# Side-chain choices in a minibinder against ribonuclease VapC

An arginine stands on one helix of the bacterial ribonuclease VapC, holding its positive charge beside a patch of hydrophobic side chains. That surface is our target site, and we approach it with a helical minibinder of 94 residues.

Here is the target: MAYLIDTDIIIYSLKGNKDVQKWMIANQNIPKSISVITYGELTYGARKSKHPEKNIATVTRISELFPIIDINKGIIEIFGEIKAKLEISGNRIDDMDLMIAATAIYRNMSLVTNNKNHFSRIKDLVIEEWEK

And here is our starting binder: SMTPEEKIRESFLRYLEEKVEDEDALVSLAETLELKIGSMGFIAEEFDRILKVIEKLIEKLKKSSSEESKEAVKIAESLYEILKEKRDELRAAQ

Predicted structure:
Amino acid sequence: MAYLIDTDIIIYSLKGNKDVQKWMIANQNIPKSISVITYGELTYGARKSKHPEKNIATVTRISELFPIIDINKGIIEIFGEIKAKLEISGNRIDDMDLMIAATAIYRNMSLVTNNKNHFSRIKDLVIEEWEK
Amino acid sequence: SMTPEEKIRESFLRYLEEKVEDEDALVSLAETLELKIGSMGFIAEEFDRILKVIEKLIEKLKKSSSEESKEAVKIAESLYEILKEKRDELRAAQ
């Protein structure tokens, strides 16, 4: 069992969200990773924030805690497959979210996200029910 | 003898005990501590050490009236209660 942690969960943790705190500590012994896409989103948010130097330092520390999973050919192949299937069925999901989903599928990870309804349209994606 | 994982946890605990003495790092420590703990698989006795650090952290943060420190206190107090419950759970499972 391993978790891929979505960007919004990291942000909720940094803000001290009690439900995320409880989930994170309850699962403190299960391996957790972030996508390189999540790292990029955190970096973008830090750069545009009111305190960029402080927030870049925080993002750097987060990148040292979680293994960062890079995009590779296998992940891109899954991304293309998912995107084509969704467009054929009239559904659209942002490319960055599709890259995160493809990463989770490629690595057989459960995605931890606050956007469950958004991601549930993706076949073969396992989504963790973290708010139990 | 310690496993590699035990050595990493011990090194982090020593870093944490030292870091709480750095007055300039207290807010950042409060904000990121959950993620650090949530990645390492600590045992009950190691939670005792973490709880002592959080007690010091809260005490020091309360000396400042800044909004940033007040928010950090809320984060640390919530985390303290959650960690205490987890420690008790782990201890009961032994």

Structures and outcomes alike are computed rather than measured, with each comparison reflecting how a prediction model scores the interface. Every mutation is in the binder, and every variant is built on the best design so far, the parent.

Variant 1. We begin with L83D, in helix 4, where leucine rests against the target's Ile25. By the score, this is far inferior to the parent. The model cannot place the binder with confidence, plausibly because a short, charged side chain makes a poor partner for isoleucine.

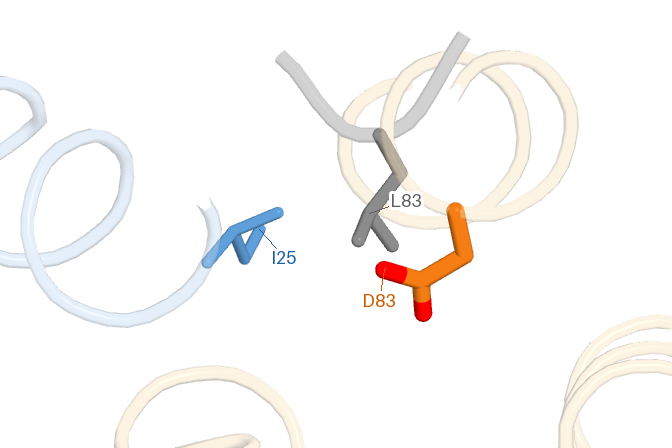
L83D beside target Ile25, with the old side chain in gray, the new one in orange and the target in blue. Only one of the repeated predictions is pictured each time, with dashes for its possible hydrogen bonds; the text follows the consensus of the predictions, so the two can differ.

Variant 2. One turn away, L79F replaces another leucine touching the target's Ile25. The variant is inferior. Phenylalanine keeps that contact and also reaches the target's Gln21, so its rigid ring may simply fit less comfortably.

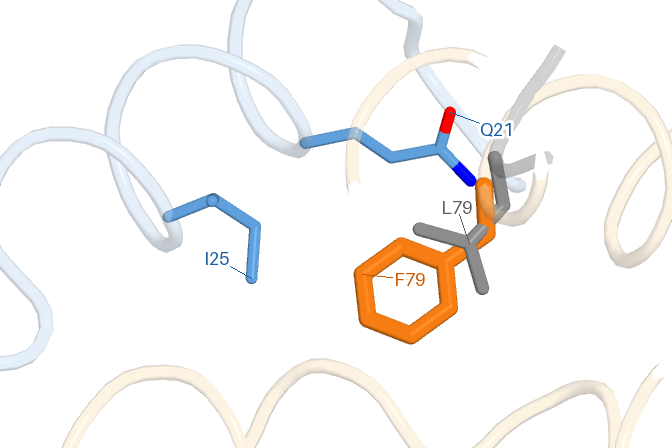
L79F with target Gln21 and Ile25.

Variant 3. E31L/K86I changes a helix 2 glutamate, salt-bridged to the target's Lys54, and a helix 4 lysine lying against its Ile25. The pair scores as far inferior. No reliable binding arrangement emerges, and we cannot tell how much each mutation contributes.

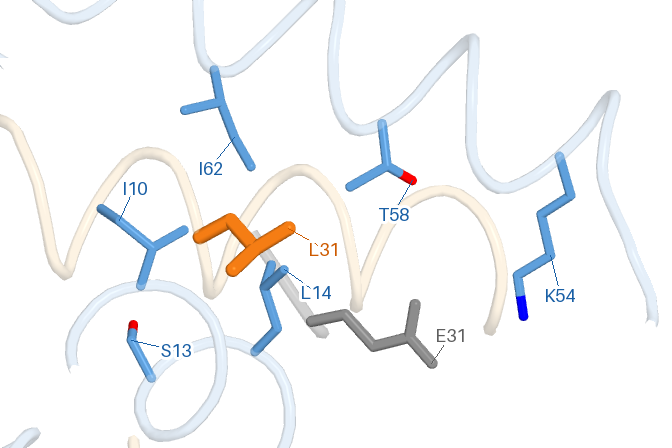
E31L, overlaid on the parent's pose, with target residues including Leu14, Lys54 and Thr58.

Variant 4. K36E reverses a charge in helix 2, where lysine touches the target's Leu65 and sits near its Arg61, our opening arginine. The result is far superior by the score and becomes the parent. Glutamate keeps the leucine contact and forms a salt bridge with Arg61. Turning repulsion into attraction is the likely reason, although contacts also shift elsewhere.

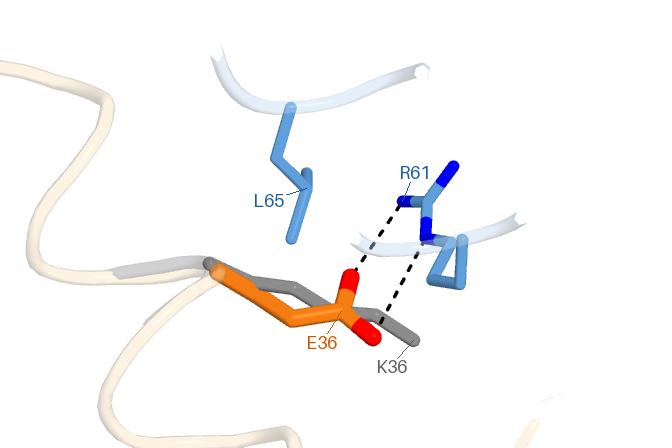
K36E with target Arg61 and Leu65.

Variant 5. On this new parent, L83D again replaces the leucine against the target's Ile25. It proves far inferior, and the binder's placement is once more uncertain. Apparently the added salt bridge cannot make up for a carboxylate at this hydrophobic contact.

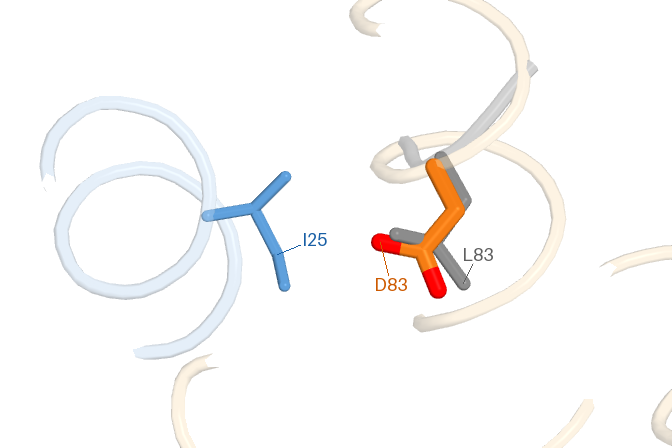
L83D, overlaid on the parent's pose, beside target Ile25.

Variant 6. Now take E34R, in helix 2. The glutamate hydrogen-bonds to the target's Ser13 and lies against its Val20, Gln21 and Met24. The score ranks this variant far inferior. Arginine turns toward target residues Leu14, Lys15 and Gly16, bonding to the Leu14 backbone, while the binder's Leu35 shifts off the target's Ile10 and Ser13. Arginine is probably too long for the original niche.

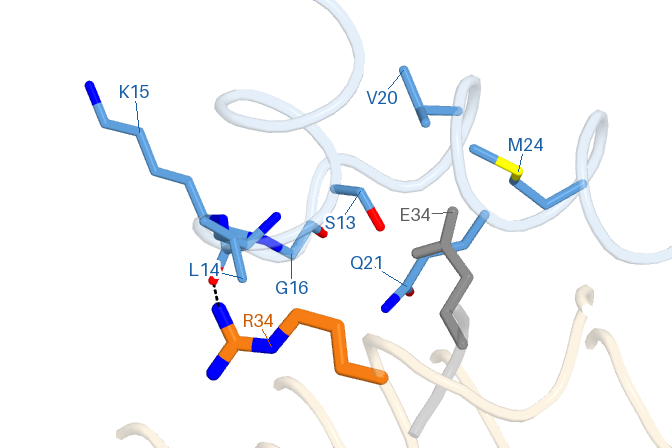
E34R with target Ser13 through Gly16, Val20, Gln21 and Met24.

Variant 7. E36D shortens the glutamate that pairs with the target's Arg61 and touches its Leu65. This comes out far inferior. Both interactions survive, so the contacts alone do not explain the drop; perhaps aspartate makes them with poorer geometry.

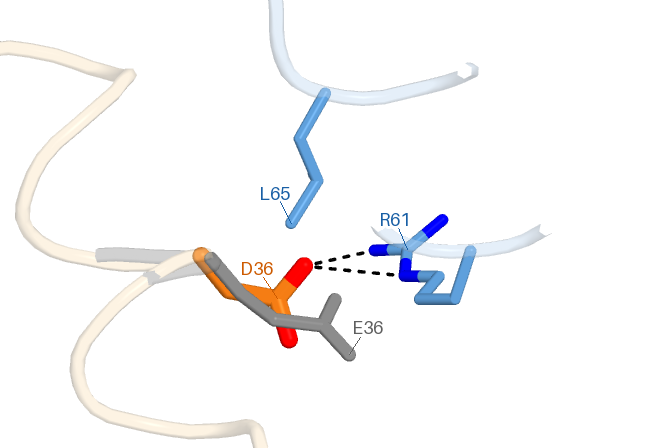
E36D with target Arg61 and Leu65.

Variant 8. In helix 4, S78L replaces a serine that touches the target's Lys18 and hydrogen-bonds to its Gln21. We get a far inferior score. Leucine touches both residues but cannot form the bond, suggesting that the hydroxyl, the small size or both matter here.

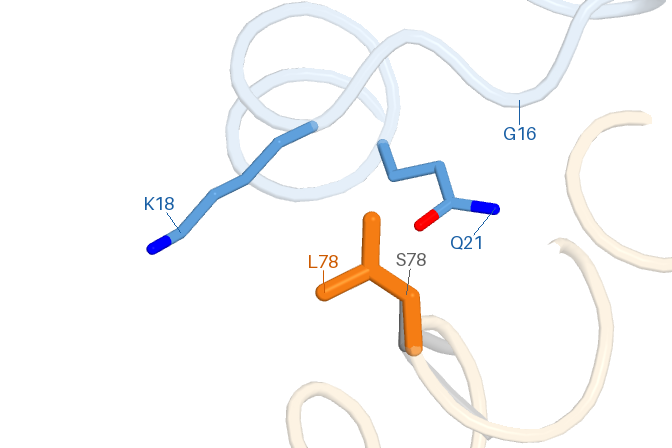
S78L with target Gly16, Lys18 and Gln21.

Variant 9. E36L puts a hydrocarbon side chain where glutamate meets the target's Arg61 and Leu65. By the score it is inferior. The Leu65 contact stays and the salt bridge goes. Since leucine costs less than aspartate does, reach and packing seem to count here alongside charge.

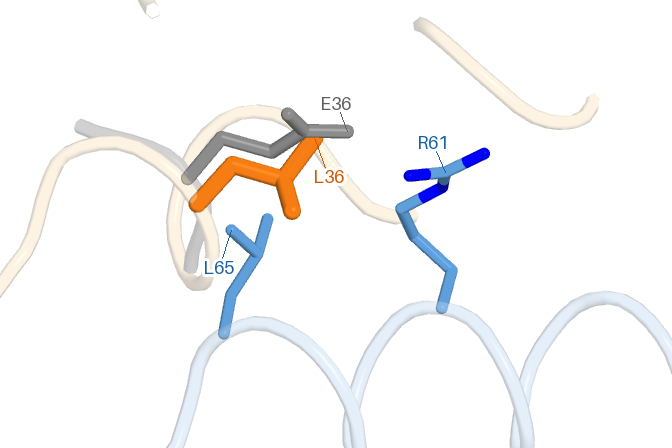
E36L with target Arg61 and Leu65.

Variant 10. E34V/I82L alters two helices. The binder's Glu34 bonds to the target's Ser13 beside its Met24, while the binder's Ile82 touches target Gln21, Lys22 and Ile25. The combination is superior, and both mutations carry forward. Valine gives up the hydrogen bond but still meets Ser13, Gln21 and Met24, and leucine keeps isoleucine's partners. Backbone hydrogen bonds also form with the target's Gln28. A compact hydrophobic residue may suit position 34, but neither mutation is tested alone.

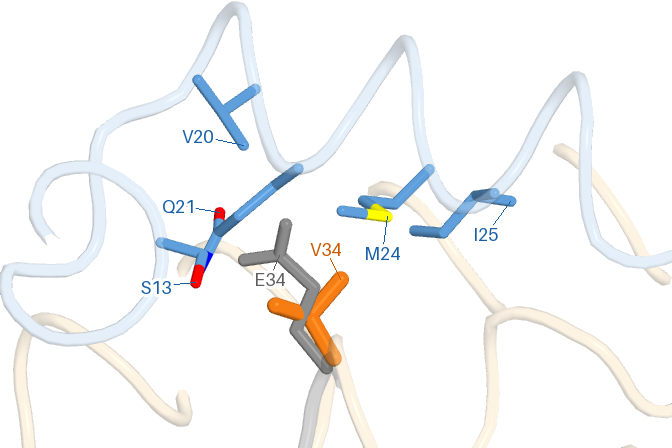
E34V with target Ser13, Val20, Gln21, Met24 and Ile25.

Variant 11. G38Y/S39L enlarges two small residues at the end of helix 2, whose backbones bond to the target's Lys32 and Gln28, respectively. The variant is far inferior to its parent. Tyrosine reaches the target's Gln28, Lys32 and Phe66, and leucine its Asn29 through Pro31, but the binder's Leu35 loses target Ile10 and Ile62. Together, the bulkier residues may lever the helix out of its seat.

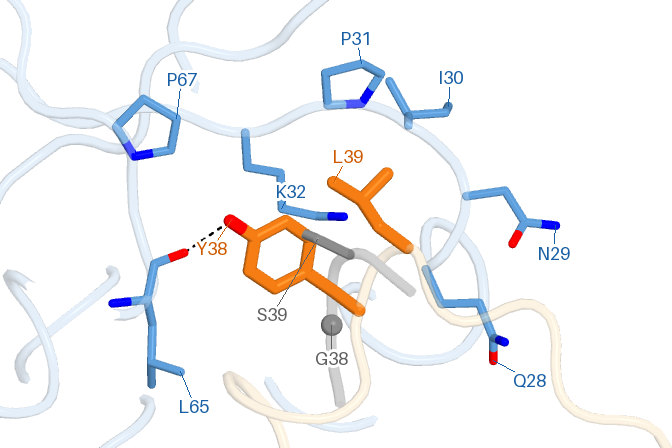
G38Y/S39L with target Gln28 through Lys32, Leu65 and Pro67.

Variant 12. E31Q neutralizes the glutamate paired with the target's Lys54. The score is essentially unchanged, and we keep the parent. Glutamine loses the salt bridge and touches the target's Leu14, so that bridge appears dispensable when a similar polar residue stands in.

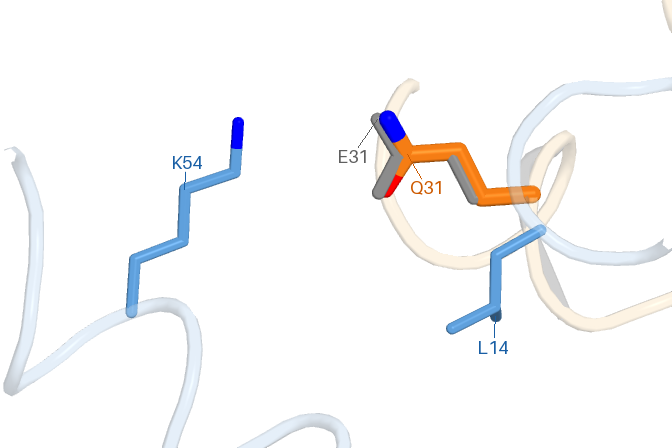
E31Q with target Leu14 and Lys54.

Variant 13. With L83Y, an aromatic ring replaces the leucine against the target's Ile25. This one ranks as inferior. Tyrosine keeps the contact, but the binder's Gly41 loses its hydrogen bonds to the target's Gln28, hinting that the extra bulk shifts the fit.

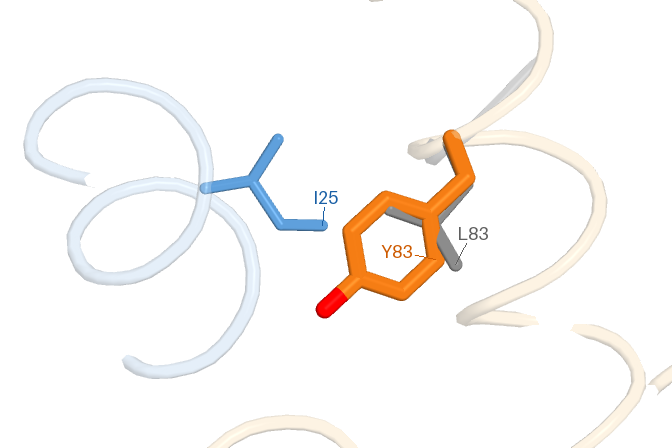
L83Y beside target Ile25.

Variant 14. L82Q places an amide where leucine touches the target's Gln21, Lys22 and Ile25. Variant and parent score about level, so leucine stays. Glutamine leaves Ile25 but hydrogen-bonds to Gln21 and the Lys22 backbone, which may be a roughly even trade.

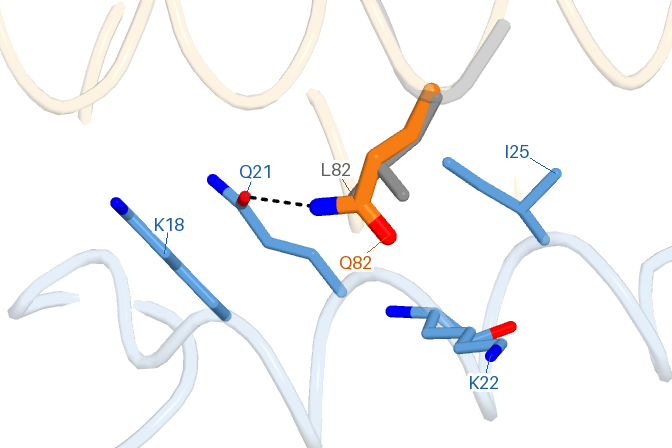
L82Q with target Lys18, Gln21, Lys22 and Ile25.

Variant 15. Over in helix 1, F12R replaces a phenylalanine that only grazes the target's Arg61 and Leu65. It is superior by the score and becomes the parent. The new arginine sits near Arg61, a like charge, so its own contacts do not explain the gain. The benefit may be indirect: the binder's Ser39 now meets target Leu65 and Phe66, and its Ile37 regains target Ile25, though some other contacts are lost.

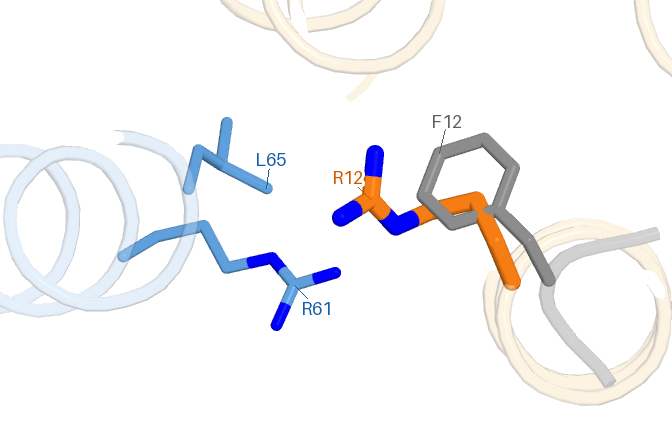
F12R with target Arg61 and Leu65.

Variant 16. T32L changes a helix 2 threonine that lightly brushes the target's Leu14 and Thr58. The score hardly moves, and the parent stands. Leucine settles against both, plus the target's Arg61 and Ile62, so added contact need not improve predicted binding.

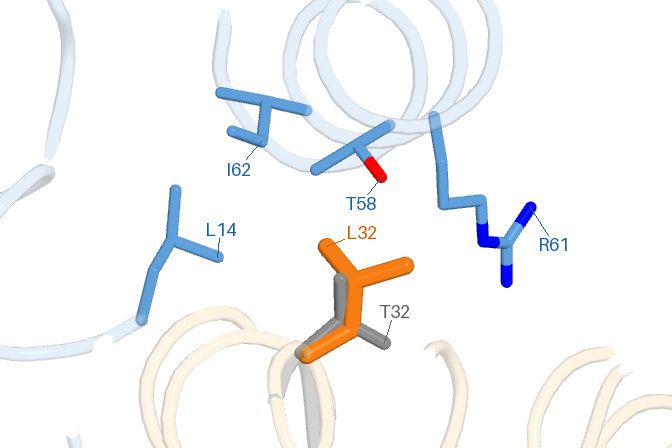
T32L with target Leu14, Thr58, Arg61 and Ile62.

The best design overall is therefore variant 15, carrying F12R/E34V/K36E/I82L. It is far superior to the start by the score, and its interface is confidently predicted.

Here is its sequence: SMTPEEKIRESRLRYLEEKVEDEDALVSLAETLVLEIGSMGFIAEEFDRILKVIEKLIEKLKKSSSEESKEAVKIAESLYELLKEKRDELRAAQ

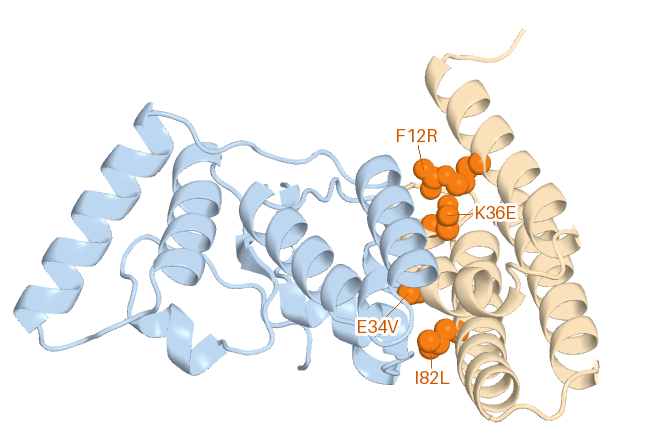
The final complex, with the target in pale blue, the binder in pale orange and the side chains of F12R/E34V/K36E/I82L as orange spheres.

So what does VapC want from a binder? The predictions favor an interface carried by helices 2 and 4. On helix 2, they favor glutamate at position 36, pairing with the target's Arg61 while lying against its Leu65. The best design also seats Leu35 among target Ile10, Ile62 and Phe66, has a compact valine at 34, and keeps 38 and 39 small. On helix 4, the predictions favor leucines at 79 and 83 against the target's Ile25, and serine at 78 bonding to its Gln21. Binder positions 31 and 82 tolerate glutamine, and arginine is preferred to phenylalanine at 12, for unclear reasons.

The same predictions argue against lysine, aspartate or leucine at 36, arginine at 34, leucine at 78 and aspartate at 83. They also discourage aromatic rings at 79 or 83, and enlarging 38 and 39 together, even when the bigger side chains touch more of the target.